The target is a DUF302 domain-containing protein from Thermoplasma.

Target sequence: MEEYVDIVSRYTFDETVSALDRIIRDRNLIRFAVFDHRMNAENIGLQMNNCIVFVFGNPAIGTIMMQRDPSLGIELPSKILIYELDHKTHVRFRPLSWKFDDTAATEAMNKLNSVVEAIARECAGMK

Starting minibinder sequence: MDPESKALAQYLYDKNYAAYYLLGRTMSALKRLRKEKGRPLTEEEVREAFEEAFKRIAPMADISKEEQEIILYILKKLFMQ

Folding the sequences together gives this model.
């Protein structure tokens, strides 16, 4: 069973979004896409709670893993979700859980998971 | 949105997402205000909405003066007409 990490942010939604963008940039990661679900809904006349996904990563790390198993292409690049529920801002991601035959790919996965968790905690105001 | 404003918004999206986000949040507020007022907005109304959104976003992001000027240019063009 794959489990999500979900952190309640010490910051507002707007602050958390801005912090995540800055952290991705400061770590020299590539921001591949941002899906602002609330803005997209508003553009067609619908309402919803704040909900935004950042898609980001380092191709060098992802490539190591996908060279072993290209089916991982559906799971990469890394994604962090920021959303509001019950007056709280949440930061959420799913650690990659994948079986590799070799140490290099396994270590790349473990490092990726550690980095994504650190980013999620930092944009949420955690240590 | 006119082609110039689209190009400037894309520039912000590519360069500094926080600036693009600030543009989007301010536009949402101004769309509601314009509907409420039933008229083009004043420069003061546009600047006030911008400053309110900026205070929430700027502490967590570095948004340059140039980026702020681009945002205001787009907003004035869209809401003061």
């Amino acid at each position: 069973m794959e489990e999500y990490v979900d952190i309640v942010s010490r910051y507002t939604f707007d602050e958390t979004v801005s912090a995540l963008d800055r952290i991705i940039r400061d770590r020299n990661l590539i921001r591949f896409a941002v899906f602002d679900h609330r803005m997209n809904a508003e553009n067609i006349g619908l309402q919803m709670n704040n909900c935004i996904v950042f898609v980001f990563g380092n191709p060098a790390i992802g490539t190591i893993m996908m060279q072993r198993d290209p089916s991982l292409g559906i799971e990469l690049p890394s994604k962090i979700l920021i959303y509001e529920l019950d007056h709280k801002t949440h930061v959420r991601f799913r650690p990659l859980s994948w079986k590799f035959d070799d140490t290099a790919a396994t270590e790349a996965m473990n490092k990726l998971n550690s980095v994504v968790e650190a980013i999620a905690r930092e944009c949420a105001g955690m240590k | 949105m006119d082609p110039e404003s689209k190009a400037l918004a894309q520039y912000l999206y590519d360069k500094n997402y926080a600036a693009y986000y600030l543009l989007g949040r301010t536009m949402s507020a101004l769309k509601r205000l314009r509907k409420e007022k039933g008229r083009p907005l004043t420069e003061e109304e546009v600047r006030e909405a911008f400053e309110e959104a900026f205070k929430r976003i700027a502490p967590m992001a570095d948004i340059s003066k140039e980026e702020q000027e681009i945002i205001l240019y787009i907003l004035k063009k869209l809401f003061m007409q």

Every structure, gain, loss and tie described here is a computational estimate, not a measurement.

Binder R56, in helix 3, forms a salt bridge with target D14. Is the predicted effect of R56Y on affinity enhancing, neutral or detrimental? Detrimental. The variant has no reliable pose, perhaps because tyrosine cannot replace the charge pairing. The starting design remains the baseline, the best design so far, on which each round builds.

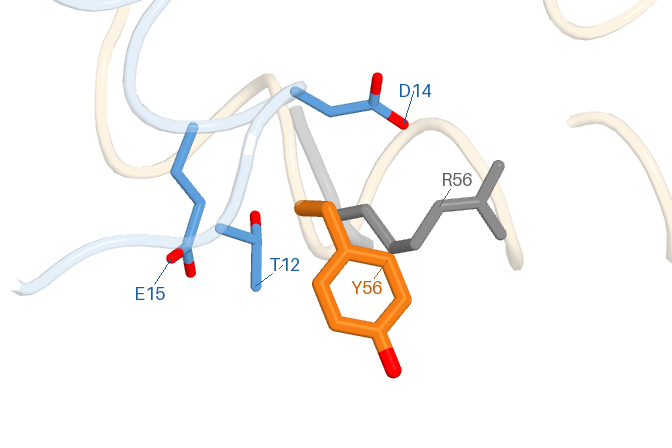
R56Y near target T12, D14 and E15, with the old side chain gray, the new one orange and target residues blue. Each close-up shows one of several predicted models, with close polar atoms joined by dashes; the discussion ignores those that don't recur across predictions.

Binder Y13, in helix 1, makes backbone-mediated hydrogen bonds with target R31 and V34. Were the binder to carry Y13A, how would it fare? Likely worse than the baseline. Its placement becomes uncertain, and alanine presumably cannot reach the backbone of target V34 as tyrosine does.

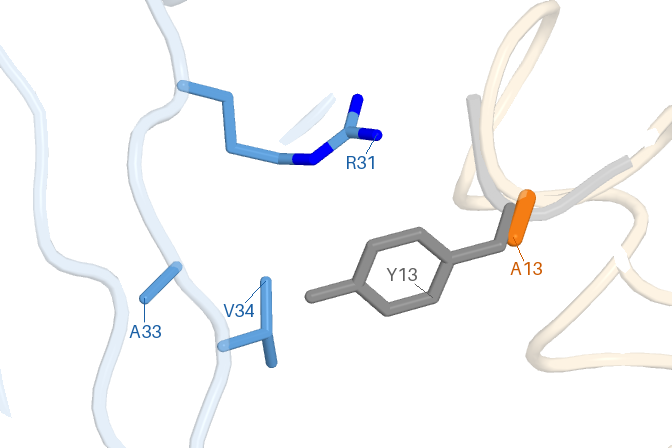
Y13A beside target R31, A33 and V34.

In binder helix 2, Y17 rests against target D21, R31, V34, I52 and F54, while R25 pairs with target D14 and hydrogen-bonds to N50. In what direction, if any, would Y17D with R25K move predicted binding? Sharply downward. No dependable complex emerges. A carboxylate on a largely hydrophobic patch is a plausible cause, though this round cannot separate the mutations.

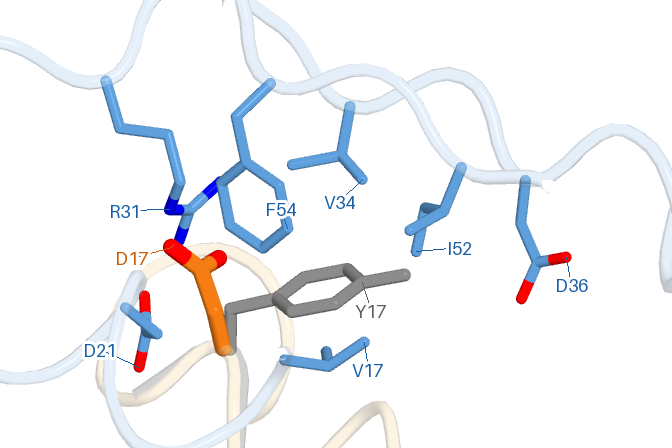
Y17D, laid onto the earlier pose, among target D21, R31, V34, I52 and F54.

Binder K31, in helix 2, grazes target N43, and the binder's loop residue A61 grazes target S18. Does K31Q with A61Q help, hurt or do neither? It is predicted to hurt. The binder finds no settled position, which such marginal contacts do not explain.

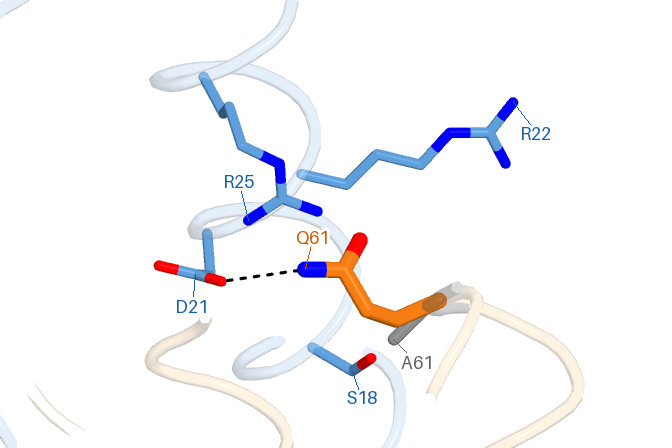
A61Q near target S18, D21, R22 and R25.

Binder R25 and I57 both meet target D14, the first through a salt bridge and the second by packing from helix 3. How should R25P with I57T be classified? As detrimental to predicted affinity, with no trustworthy pose. Proline may disturb helix 2 as well as removing the charge, and the more polar threonine could also contribute.

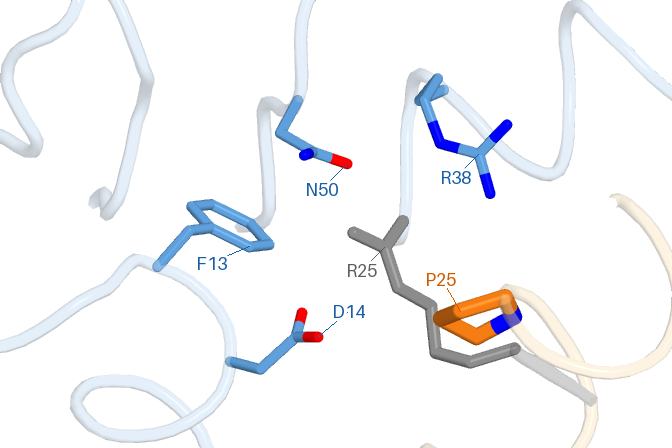
R25P near target F13, D14, R38 and N50.

Binder Y21, in helix 2, hydrogen-bonds to target D14 and lies against D14 and V17, while binder I57 also leans on that aspartate. How would a binder carrying Y21F and I57V fare? Likely better than the baseline, so both mutations are kept. F21 now reaches target F13 and I52 as well, V57 only brushes target S18, and binder R25 and R56 gain packing against target F13 and D14, respectively. Losing the hydroxyl may let the ring settle among hydrophobic neighbours, but the gain belongs to the pair.

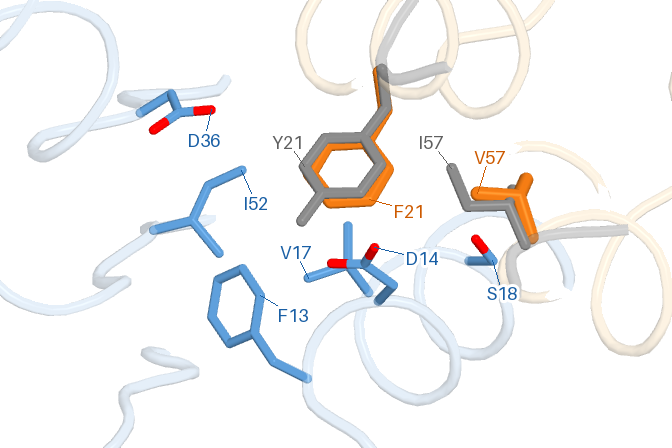
Y21F and I57V among target F13, D14, V17, S18 and I52.

The binder's loop residue N16 hydrogen-bonds to target R25, and binder R56 now rests against target D14. Which way, if any, would N16K with R56Y move predicted binding? It stays about level, and the baseline is retained. K16 lies against the like-charged target R25, while Y56 meets target T12 and E15. New packing may offset repulsion, and replacing R56 may cost less than before because this baseline lacks its salt bridge.

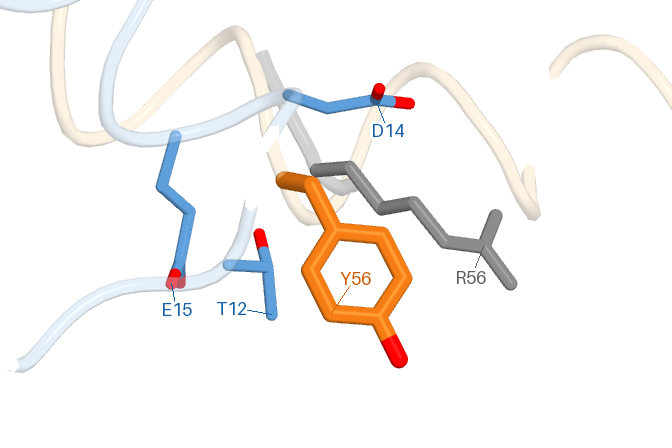
R56Y beside target T12, D14 and E15.

Binder N16 bonds to target R25, and its neighbour Y17 covers the target patch around V34, I52 and F54. Does N16W with Y17I rate as helpful, harmful or neutral? Very harmful, by prediction. No convincing pose remains. Isoleucine may cover too little of the patch, or tryptophan may crowd the loop.

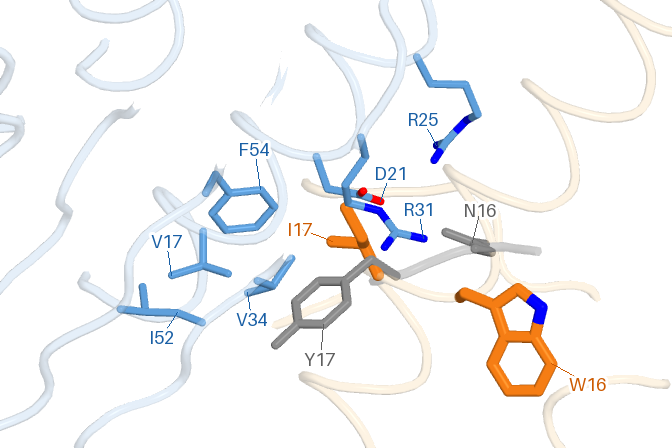
Y17I and N16W, laid onto the earlier pose, near target R25, V34, I52 and F54.

Binder R25 touches target F13, pairs with D14 and bonds to N50, despite sitting near the target's positive R38. Is R25Q enhancing, neutral or detrimental? Strongly detrimental to computed affinity, with the bound arrangement unresolved. This lone mutation suggests that arginine's charge and reach outweigh any repulsion from target R38.

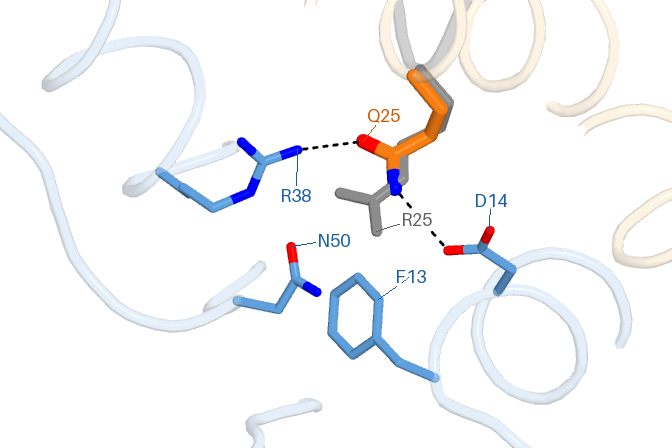
R25Q among target F13, D14, R38 and N50.

Binder F21 nestles among target F13, D14, V17 and I52. Were the binder to carry F21H, how would it compare? Likely worse than the baseline. Histidine hydrogen-bonds to target D14 and keeps V17, but loses F13 and I52. Together with the earlier tyrosine, this suggests that nonpolar packing is worth more here than a hydrogen bond.

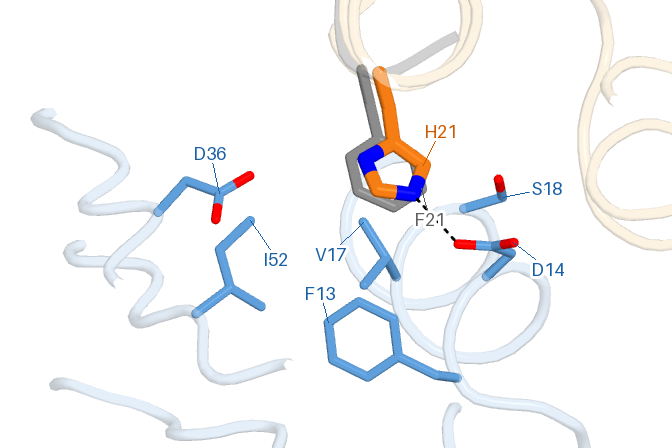
F21H among target F13, D14, V17 and I52.

Binder N16 still bonds to target R25, and binder Y17 spans target D21, R31, V34, I52 and F54. Where would N16Q with Y17L take predicted binding? Far downward. The binder cannot be placed with confidence. Leucine may be a poor substitute for a broad aromatic ring, although every Y17 replacement has come with a second mutation.

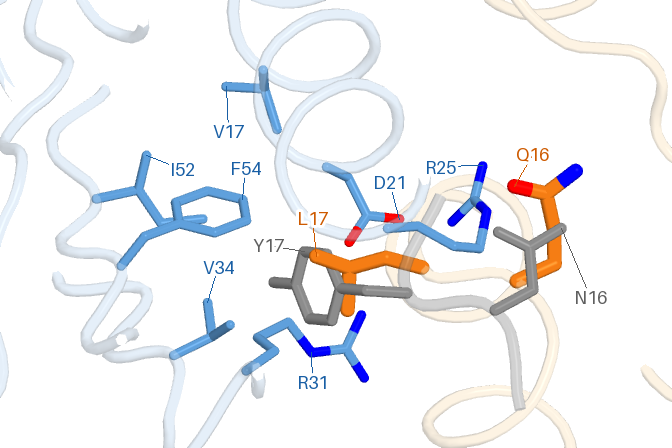
Y17L and N16Q near target D21, R25, V34, I52 and F54.

Binder A61 makes only glancing contact with target S18. Does A61T help, hurt or change nothing? It is predicted to help greatly, and it joins the baseline. T61 lies against target R22 and hydrogen-bonds to target R25. Binder A18 and V57 gain packing with target D21 and S18, respectively, though binder Y13 loses its bond to target V34. Threonine's compact pairing of methyl and hydroxyl probably suits the arginines' nonpolar stems and polar tips, where the longer glutamine tried earlier may not fit.

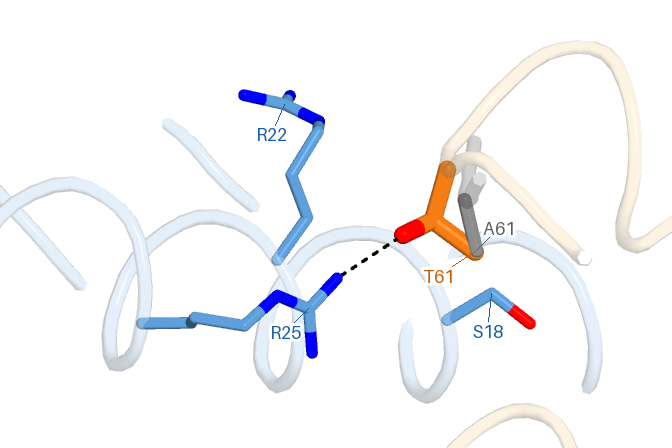
A61T beside target S18, R22 and R25.

In binder helix 2, S28 hydrogen-bonds to target R38 and E42, and R32 sits near that same positive R38. How should S28N with R32N be classified? As strongly detrimental to modelled affinity. N28 scarcely reaches target E42, and N32 has no lasting contact. Losing serine's bonds seems to outweigh any relief of repulsion.

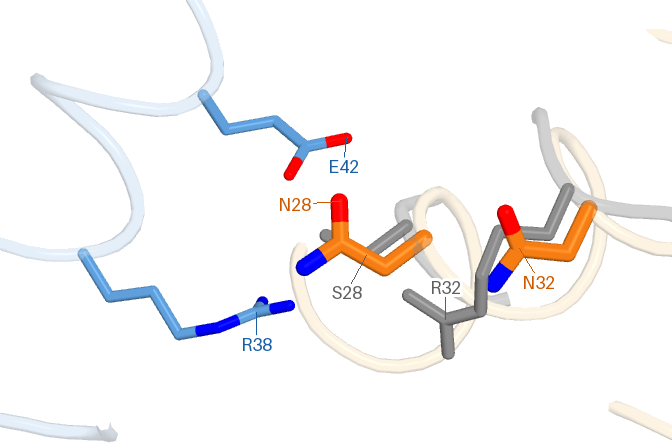
S28N and R32N near target R38 and E42.

Binder R25 lies against target F13 and D14, with a salt bridge to the latter and a hydrogen bond to target N50. How would the binder fare with R25F? Likely far worse than the baseline. No credible pose is found. A ring offers packing but neither polar interaction, which again points to a need for arginine.

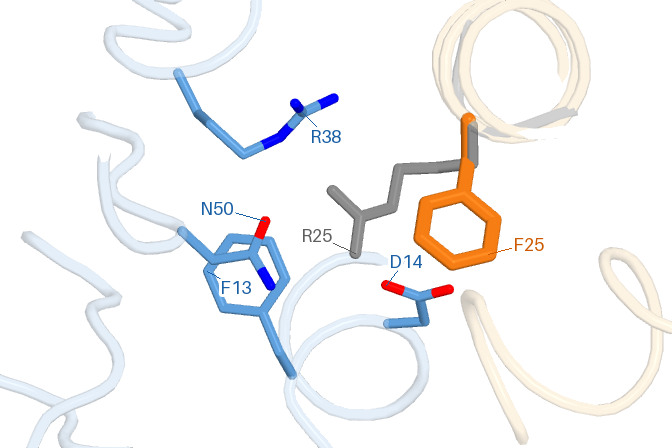
R25F, laid onto the earlier pose, near target F13, D14, R38 and N50.

Binder S28 links target R38 and E42, while binder V57 rests on target S18. In what direction, if any, would S28E with V57I move expected binding? Steeply downward. E28 gains a salt bridge to target R38 but approaches the negative E42. I57 adds contact with target D14, while binder F21 loses target I52. Charge repulsion, shifted packing or both could be responsible.

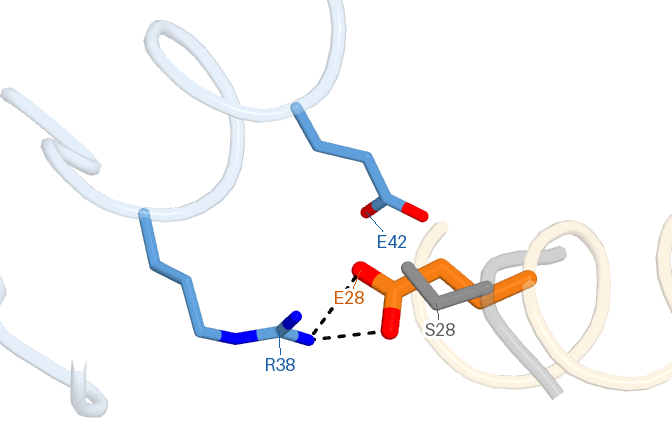
S28E beside target R38 and E42.

The binder's own D14, in helix 1, skims target R31. Its loop residue M60 lies across target Y11, E15, S18 and A19, with a backbone hydrogen bond to R22. Is D14Y with M60L helpful, harmful or neutral? Very harmful, by prediction. Y14 remains peripheral, L60 loses target S18, and binder S28 and T61 lose their bonds to target R38 and R25, respectively. These scattered losses suggest a shifted fit that cannot be assigned to either mutation.

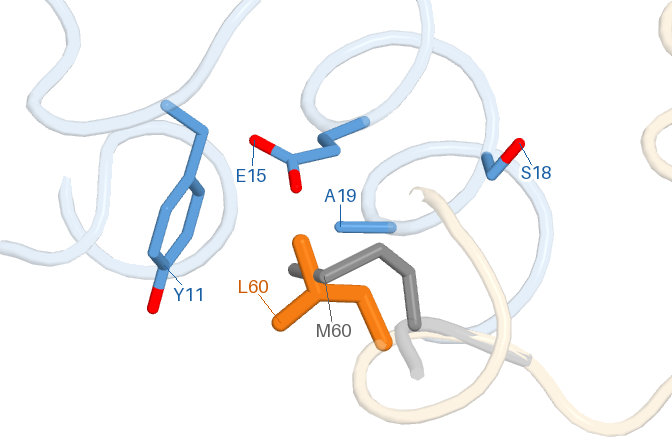
M60L among target Y11, E15, S18 and A19.

Binder R32 remains near target R38, and binder M60 covers target Y11, E15, S18 and A19. Is R32P with M60R enhancing, neutral or detrimental? Enhancing for predicted affinity, and both mutations are kept. R60 retains packing with target Y11, E15 and A19 and adds a salt bridge to E15, while P32 makes no steady contact. Binder R56 and V57 gain backbone hydrogen bonds with target E15 and S18, respectively. The new charge pair and reduced repulsion may both help, but neither mutation is tested alone.

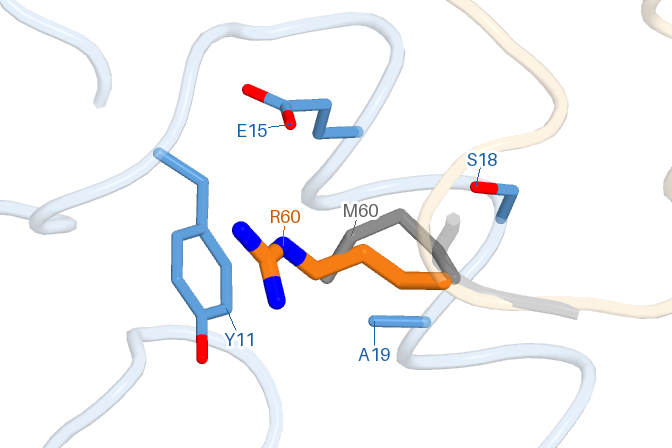
M60R among target Y11, E15, S18 and A19.

This design is the best overall. It carries Y21F, R32P, I57V, M60R and A61T, has a confidently modelled interface, and is predicted to bind far better than the start.

Final sequence: MDPESKALAQYLYDKNYAAYFLLGRTMSALKPLRKEKGRPLTEEEVREAFEEAFKRVAPRTDISKEEQEIILYILKKLFMQ

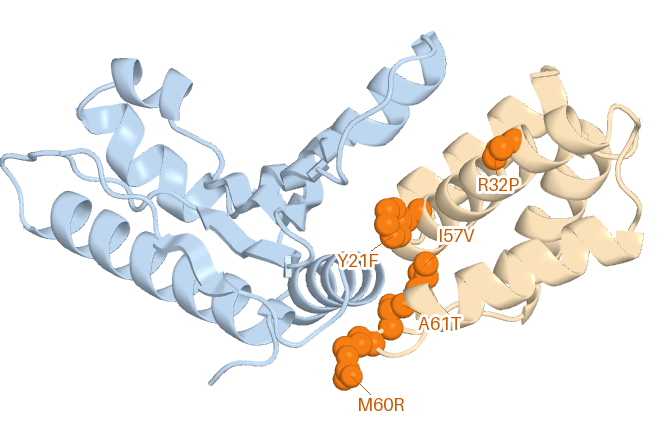
The final complex, with the target pale blue, the binder pale orange and side chains that differ from the start as orange spheres.

The predictions favor an aromatic core on the binder: Y17 over target V34, I52 and F54, and nonpolar F21 against target F13, V17 and I52. Around it they favor binder R25 pairing with target D14, a small hydrogen-bonding S28 between target R38 and E42, and tyrosine over alanine at binder position 13. In the binder's loop, threonine at 61 gives the clearest single gain, although its final contact is with target S18. Arginine at 60 appears to suit target E15, and binder D62 pairs with target R22.

The predictions disfavor replacing binder R25 or putting a polar ring at binder position 21. On the weaker evidence of paired mutations, they also disfavor nonaromatic residues at binder position 17, larger side chains at 28 and leucine at 60.